Substitutions in a minibinder against bacterial PurS

The starting design was a 94-residue minibinder modelled against PurS, a subunit of bacterial phosphoribosylformylglycinamidine synthase. It sat mainly on the target's loops.

Starting design: GYKFEFEFKSKNVILDLKLEDGILKISYGNKRYGGYPDEADMEFKLKGKEAEDAIEILESIIEELEEQGEEEYEEAIEKLEELLEYVEEVYESQ

Target: MKEFKVKVEVRLKPVVLDPQGKSVLSALANLGFEEVHDARVGKLIELRIKDGSAEGVRNRVDEMCRKLLSNPVIEDFVVNIEE

Predicted complex (target, then binder):
Amino acid sequence: MKEFKVKVEVRLKPVVLDPQGKSVLSALANLGFEEVHDARVGKLIELRIKDGSAEGVRNRVDEMCRKLLSNPVIEDFVVNIEE
Amino acid sequence: GYKFEFEFKSKNVILDLKLEDGILKISYGNKRYGGYPDEADMEFKLKGKEAEDAIEILESIIEELEEQGEEEYEEAIEKLEELLEYVEEVYESQ
Repeated sequence: MKEFKVKVEVRLKPVVLDPQGKSVLSALANLGFEEVHDARVGKLIELRIKDGSAEGVRNRVDEMCRKLLSNPVIEDFVVNIEE
Repeated sequence: GYKFEFEFKSKNVILDLKLEDGILKISYGNKRYGGYPDEADMEFKLKGKEAEDAIEILESIIEELEEQGEEEYEEAIEKLEELLEYVEEVYESQ
């Protein structure tokens, strides 16, 4: 068994309105960063997992995402595994 | 023109569907997932790519509610299917 560090990036699908992103964009403009024309806010979830292989980790984390970490109707996820 | 409105709330699910003047607005959330937001908003002009996106979103919500299989979702699923049929007809007429 080996320990893997996994980073799960969860983002709203493009069709989903992002009020937090709009708030960030507005705040940046008020601070003088007007070159920013769009902002989107997502989630980064870091996991540490014991498994026999990176392939096994990917399969289990994909299942975790489908069942809990990401809402498949409104979000997309990307899994990055560090060995 | 065609108008559609339906609202459903349960312990975990928030669903709001409104179609007026060719613009479909969907609010959807499911608290079973551990993330935020509790509820997300989407808006589609029922034309071209946006109509395709609306169809995909409606199908995804139906699939999720059917998979969970709660009796309280039956009316929401029927309303979603009714709306999906209309959006598909509009899309195919283009």

On one side, the binder's fourth strand met the target through a backbone hydrogen bond from Asp41 to target Leu17, while binder Met42, Phe44, Asp53 and Ile57 surrounded target Val15. On the other, binder Tyr28, Ile61 and Glu64 touched target Val73, and a binder loop carrying Tyr33 and Gly34 lay along target Lys67 to Pro72. All structures and outcomes here were computed, and none was tested experimentally.

Each step modified the working design, meaning the best one so far.

1. Ala40Phe was predicted to bind more weakly than the starting design. On the fourth strand, alanine had touched target Ile74. The ring also reached target Leu12 and Val16, and binder Met42 gained contact with Ile74. These added contacts did not explain the loss, though the site may have had little room for bulk.

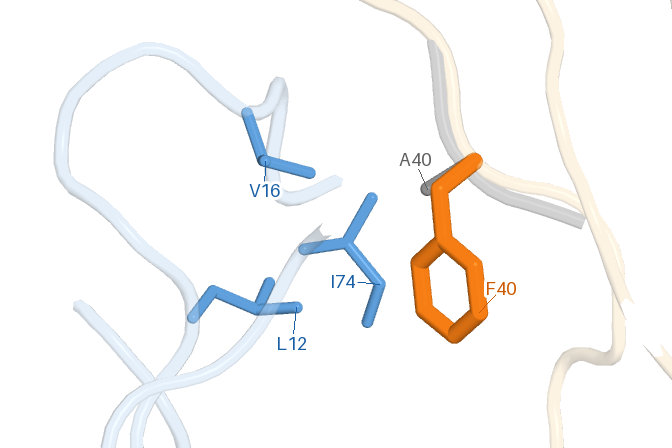
Ala40Phe, with the old side chain gray, the new one orange, and target Leu12, Val16 and Ile74 blue. Each close-up shows one of several predicted models, with close polar atoms joined by dashes; the text follows the consensus of the predictions, so the two can differ.

2. Tyr28Met/Gly35Ser gave a design predicted to bind much more weakly. Tyr28, on the third strand, had rested against target Val73, and loop residue Gly35 had grazed target Lys43. The variant could not be placed reliably on the target, and either substitution could have been responsible.

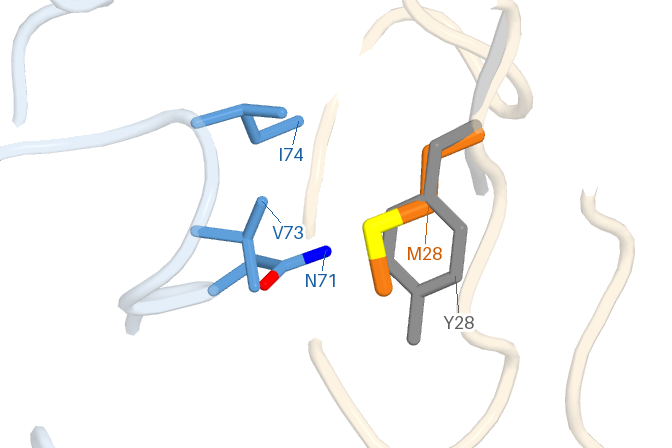
Tyr28Met beside target Asn71, Val73 and Ile74.

3. With Asp53Tyr/Ile57Glu, the binder was predicted to bind more weakly. Both positions, in the first helix, still touched target Val15, and Glu57 added a salt bridge to target Lys13. Placing a charge beside valine may have cost more than the bridge returned, but the tyrosine's share was unknown.

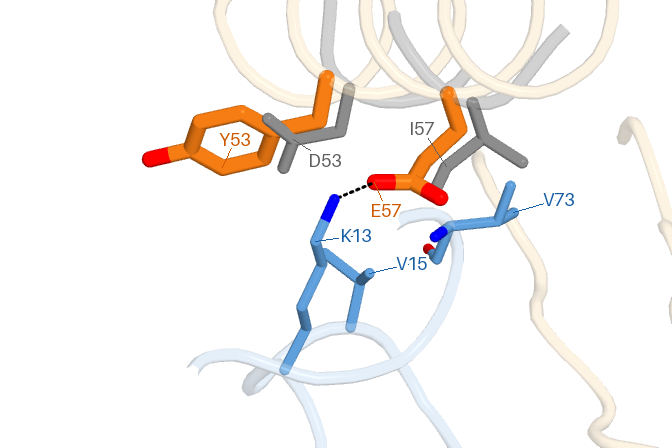
Asp53Tyr/Ile57Glu with target Lys13, Val15 and Val73.

4. Tyr33His was predicted to bind more weakly. The loop tyrosine had spanned target Lys67, Leu68, Ser70, Asn71 and Pro72. Histidine kept the last three and hydrogen-bonded to the backbone of target Arg66 and Ser70, which apparently did not make up for the smaller ring's reduced coverage.

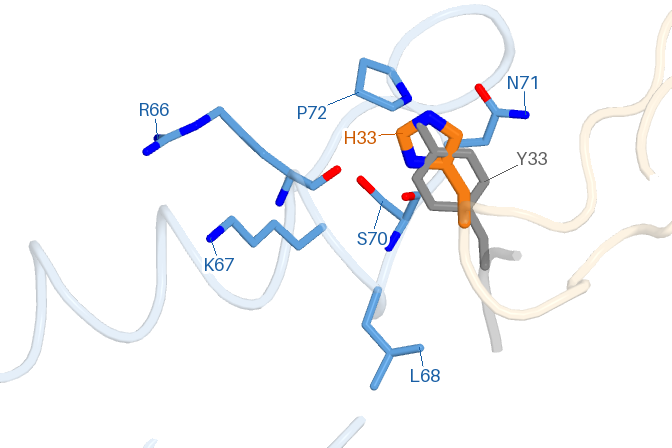
Tyr33His among target Arg66, Lys67, Leu68, Ser70, Asn71 and Pro72.

5. Tyr28Leu left the design predicted to bind far more weakly. Tyrosine had leaned on target Val73, whereas leucine yielded no dependable bound arrangement. This lone substitution suggested that hydrophobicity was insufficient here, and that the ring's shape or its hydroxyl mattered.

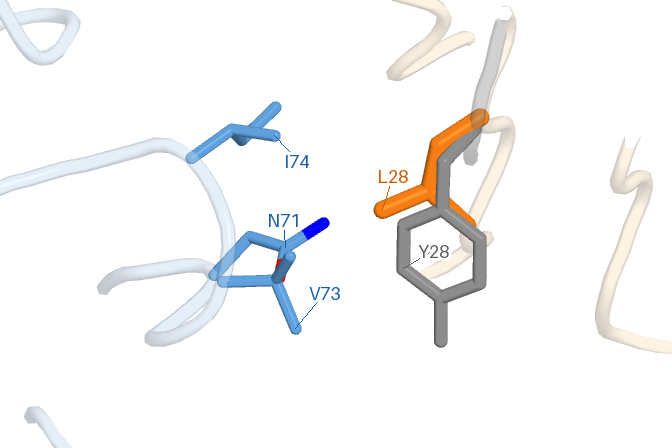
Tyr28Leu near target Asn71, Val73 and Ile74.

6. The Tyr33Ser variant was predicted to bind more weakly. Tyrosine's broad contact shrank to a slight touch on target Asn71, and binder Ile61 left target Val73. Binder Gly35 gained a backbone hydrogen bond with target Leu68, seemingly too little to replace the lost packing.

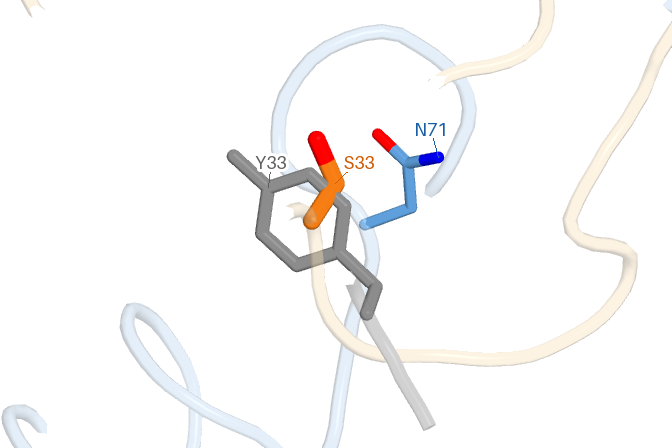
Tyr33Ser and target Asn71, with the old binder laid onto the new pose.

7. Phe44Arg was predicted to bind much more weakly. The fourth-strand phenylalanine had covered target Val15, and with arginine the binder's placement became uncertain. A charged side chain probably suited this hydrophobic cluster poorly.

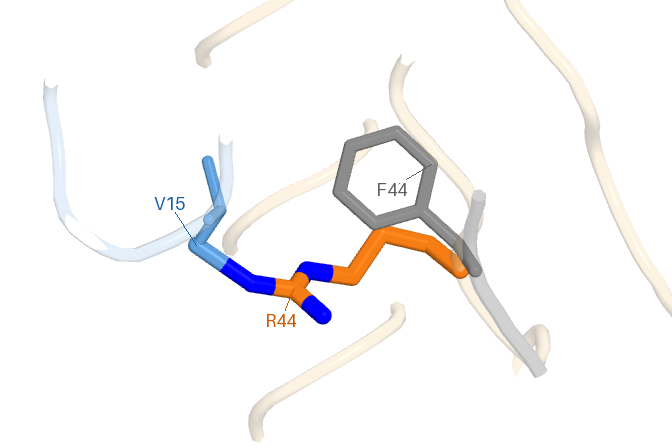
Phe44Arg next to target Val15.

8. Gly34Phe was predicted to bind more tightly and became the working design. This loop position kept its backbone hydrogen bond with target Leu68, now also packed against that leucine, and gained a hydrogen bond from its backbone to target Lys43. The ring plausibly buried hydrophobic surface that glycine had left open.

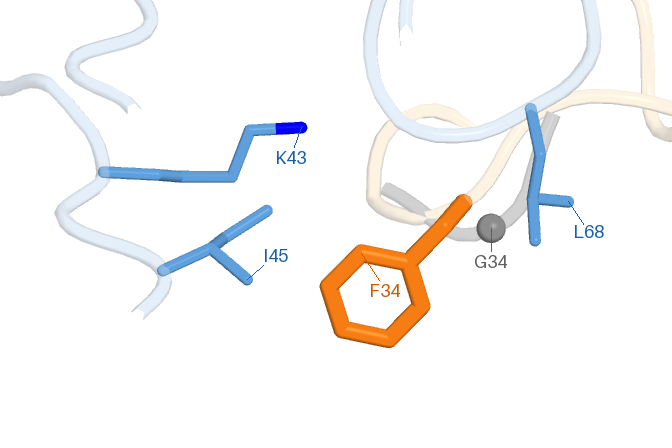
Gly34Phe with target Lys43, Ile45 and Leu68.

9. Phe34Asp was predicted to bind more weakly than the new working design. Aspartate retained both the packing and the backbone bond with target Leu68 but lost the bond to target Lys43. A carboxylate was probably also a poorer neighbour for leucine than the ring had been.

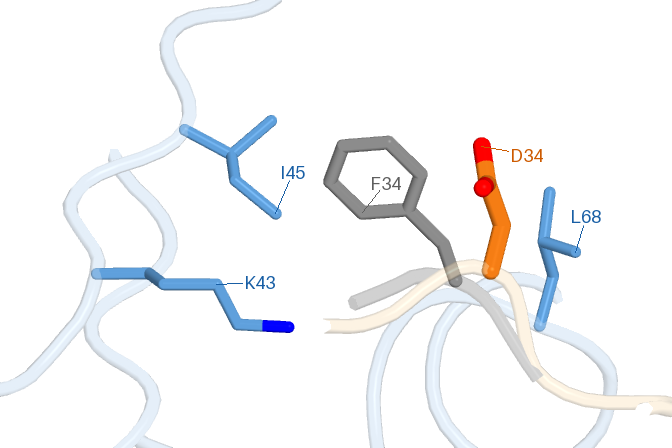
Phe34Asp with target Lys43, Ile45 and Leu68.

10. Arg32Lys/Asp41Asn produced a binder predicted to bind more tightly, and both substitutions were carried forward. Loop position 32 still only brushed target Lys67 and Leu68. Strand position 41 lost its charge and its packing against target Leu17 but kept the backbone hydrogen bond. The contacts did not explain the gain, and neither substitution could be credited alone.

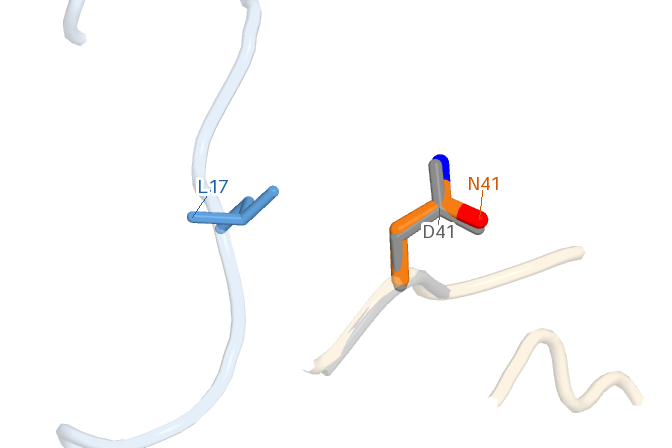
Asp41Asn beside target Leu17.

11. Gly35Trp/Phe44Ile was predicted to bind far more weakly. Gly35 had lain just within reach of target Lys43, and Phe44 against target Val15, but the variant gave no trustworthy complex. Crowding in the loop, loss of the strand's ring, or both could have been the cause.

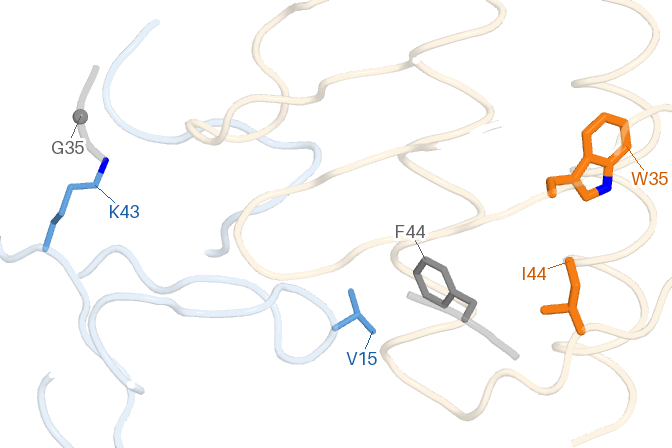
Gly35Trp/Phe44Ile laid onto the earlier design's pose, with target Val15 and Lys43.

12. After Tyr28Asn/Ala40Ile, the design was predicted to bind much more weakly. The original residues had touched target Val73 and Ile74, respectively, and the new contacts could not be assigned reliably. Both positions had already resisted a single substitution, so both may have contributed.

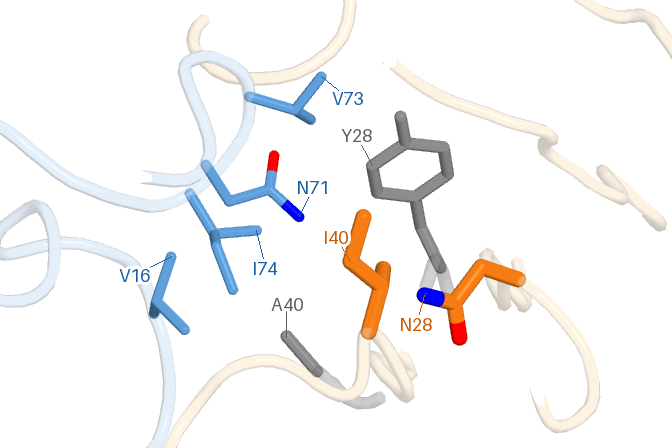
Tyr28Asn/Ala40Ile among target Val16, Asn71, Val73 and Ile74.

13. Tyr33Met was predicted to bind far more weakly. Of tyrosine's partners between target Lys67 and Pro72, methionine kept only Asn71. A flexible hydrophobic chain apparently could not stand in for a broad, flat ring.

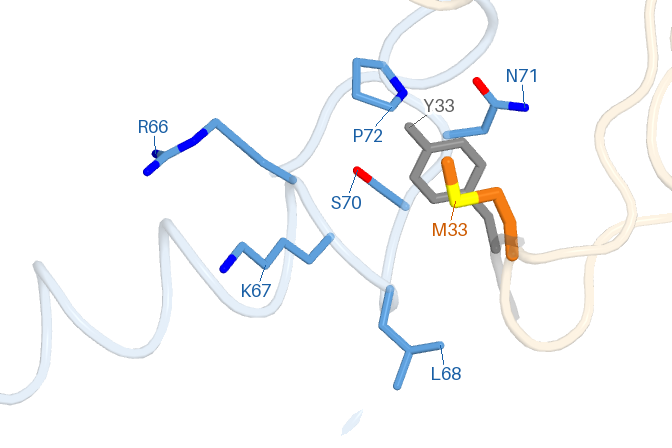
Tyr33Met among target Arg66, Lys67, Leu68, Ser70, Asn71 and Pro72.

14. With Phe44Leu, the binder was predicted to bind much more weakly. Leucine still touched target Val15, but binder Ile57 no longer did. This suggested that phenylalanine helped organize the neighbouring side chains around the valine, beyond making its own contact.

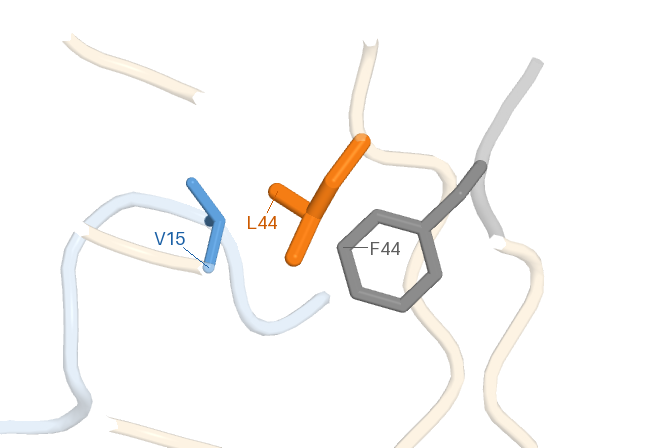
Phe44Leu next to target Val15.

15. Tyr33Leu/Met42Asp was predicted to bind far more weakly. It removed the ring lying along target Lys67 to Pro72 and put a charge where methionine had met target Val15 and Val16. No convincing bound position emerged, and either change was a plausible cause.

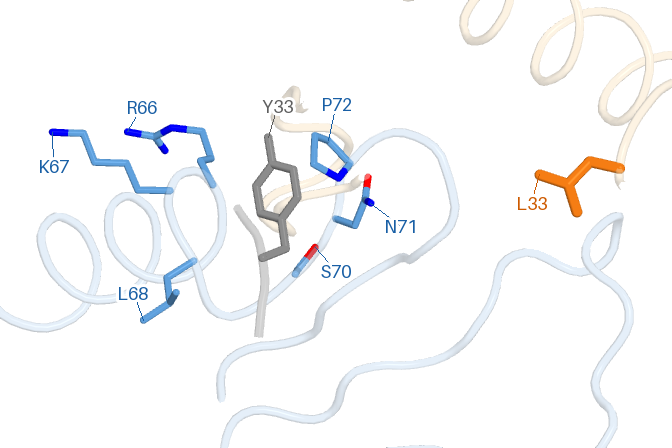
Tyr33Leu laid onto the earlier design's pose, with target residues including Lys67, Leu68, Asn71 and Pro72.

16. Phe34Ile gave a variant predicted to bind much more weakly. Phenylalanine had engaged target Lys43 and Leu68, whereas the isoleucine complex was too uncertain to interpret. Since glycine and aspartate had both allowed the backbone bond with Leu68, isoleucine's branching next to the backbone may have disturbed the loop's shape.

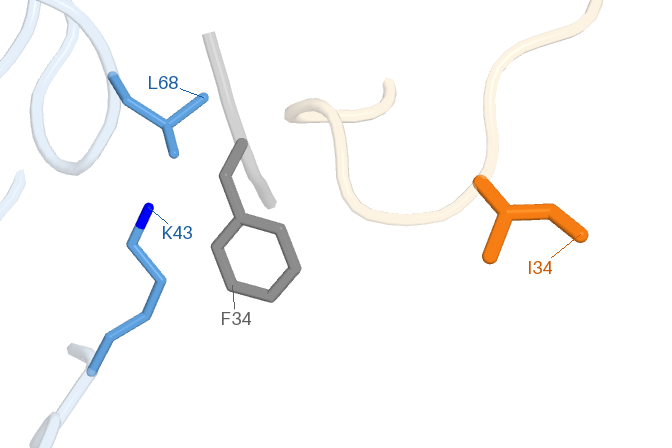
Phe34Ile laid onto the earlier design's pose, with target Lys43 and Leu68.

17. Lys32Asp/Tyr36Ser was predicted to bind about as tightly as the working design and was not kept. Asp32 still skimmed target Leu68 but no longer Lys67, while loop position 36 traded packing against target Gln20 for a hydrogen bond to target Glu75. Either both positions were tolerant or their effects cancelled.

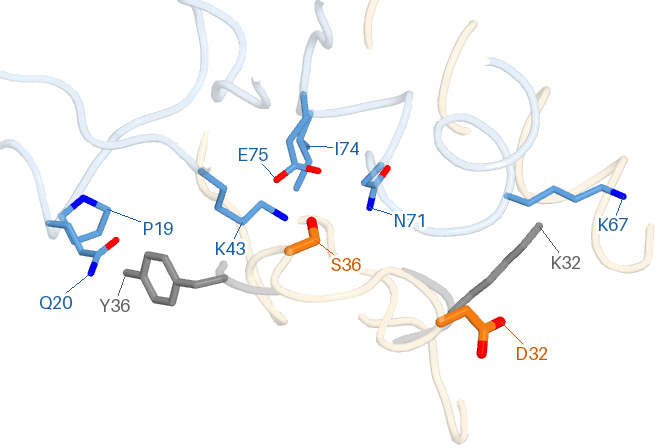
Lys32Asp/Tyr36Ser with target residues including Gln20, Lys67 and Glu75.

18. Met42Pro was predicted to bind far more weakly. Methionine had lain against target Val15 and Val16, and the variant had no reliable placement. Proline lacks a backbone amide hydrogen and fits strands poorly, so it may also have disrupted the adjacent bond between binder Asn41 and target Leu17.

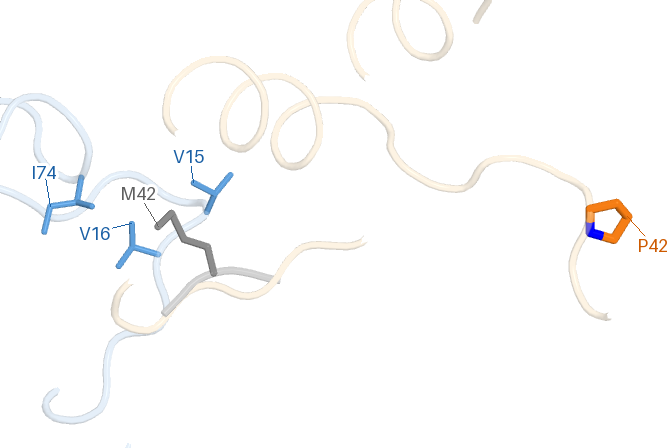
Met42Pro laid onto the earlier design's pose, with target Val15, Val16 and Ile74.

The best design overall came from step 10. It carried Arg32Lys/Gly34Phe/Asp41Asn and was predicted to bind more tightly than the start, with a confidently modelled interface.

Final design: GYKFEFEFKSKNVILDLKLEDGILKISYGNKKYFGYPDEANMEFKLKGKEAEDAIEILESIIEELEEQGEEEYEEAIEKLEELLEYVEEVYESQ

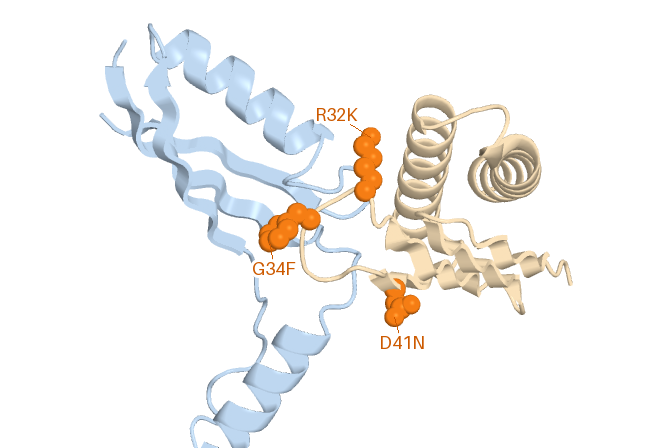
The final complex, with the target pale blue, the binder pale orange, and the Arg32Lys/Gly34Phe/Asp41Asn side chains as orange spheres.

The predictions favored a binder that covered the target's loops with aromatic and hydrophobic side chains while making backbone hydrogen bonds to target Leu17 and Leu68. Tyr28 against target Val73, Tyr33 along target Lys67 to Pro72, and Phe44 against target Val15 each outperformed every replacement tried. Phenylalanine was the preferred residue at binder position 34, beside target Leu68, and small alanine was preferred at 40. Lys32 and Asn41 were favored as a pair. Hydrophobic Met42 and Ile57 also seemed worth keeping around target Val15, although the evidence came only from paired substitutions or proline.

The predictions disfavored replacing the key rings with aliphatic or small polar side chains, adding charge to the hydrophobic cluster around target Val15, and putting proline in the contacting strand. Extra contacts alone were a poor guide, since variants that gained a salt bridge, hydrogen bonds or wider packing could still be predicted to bind more weakly.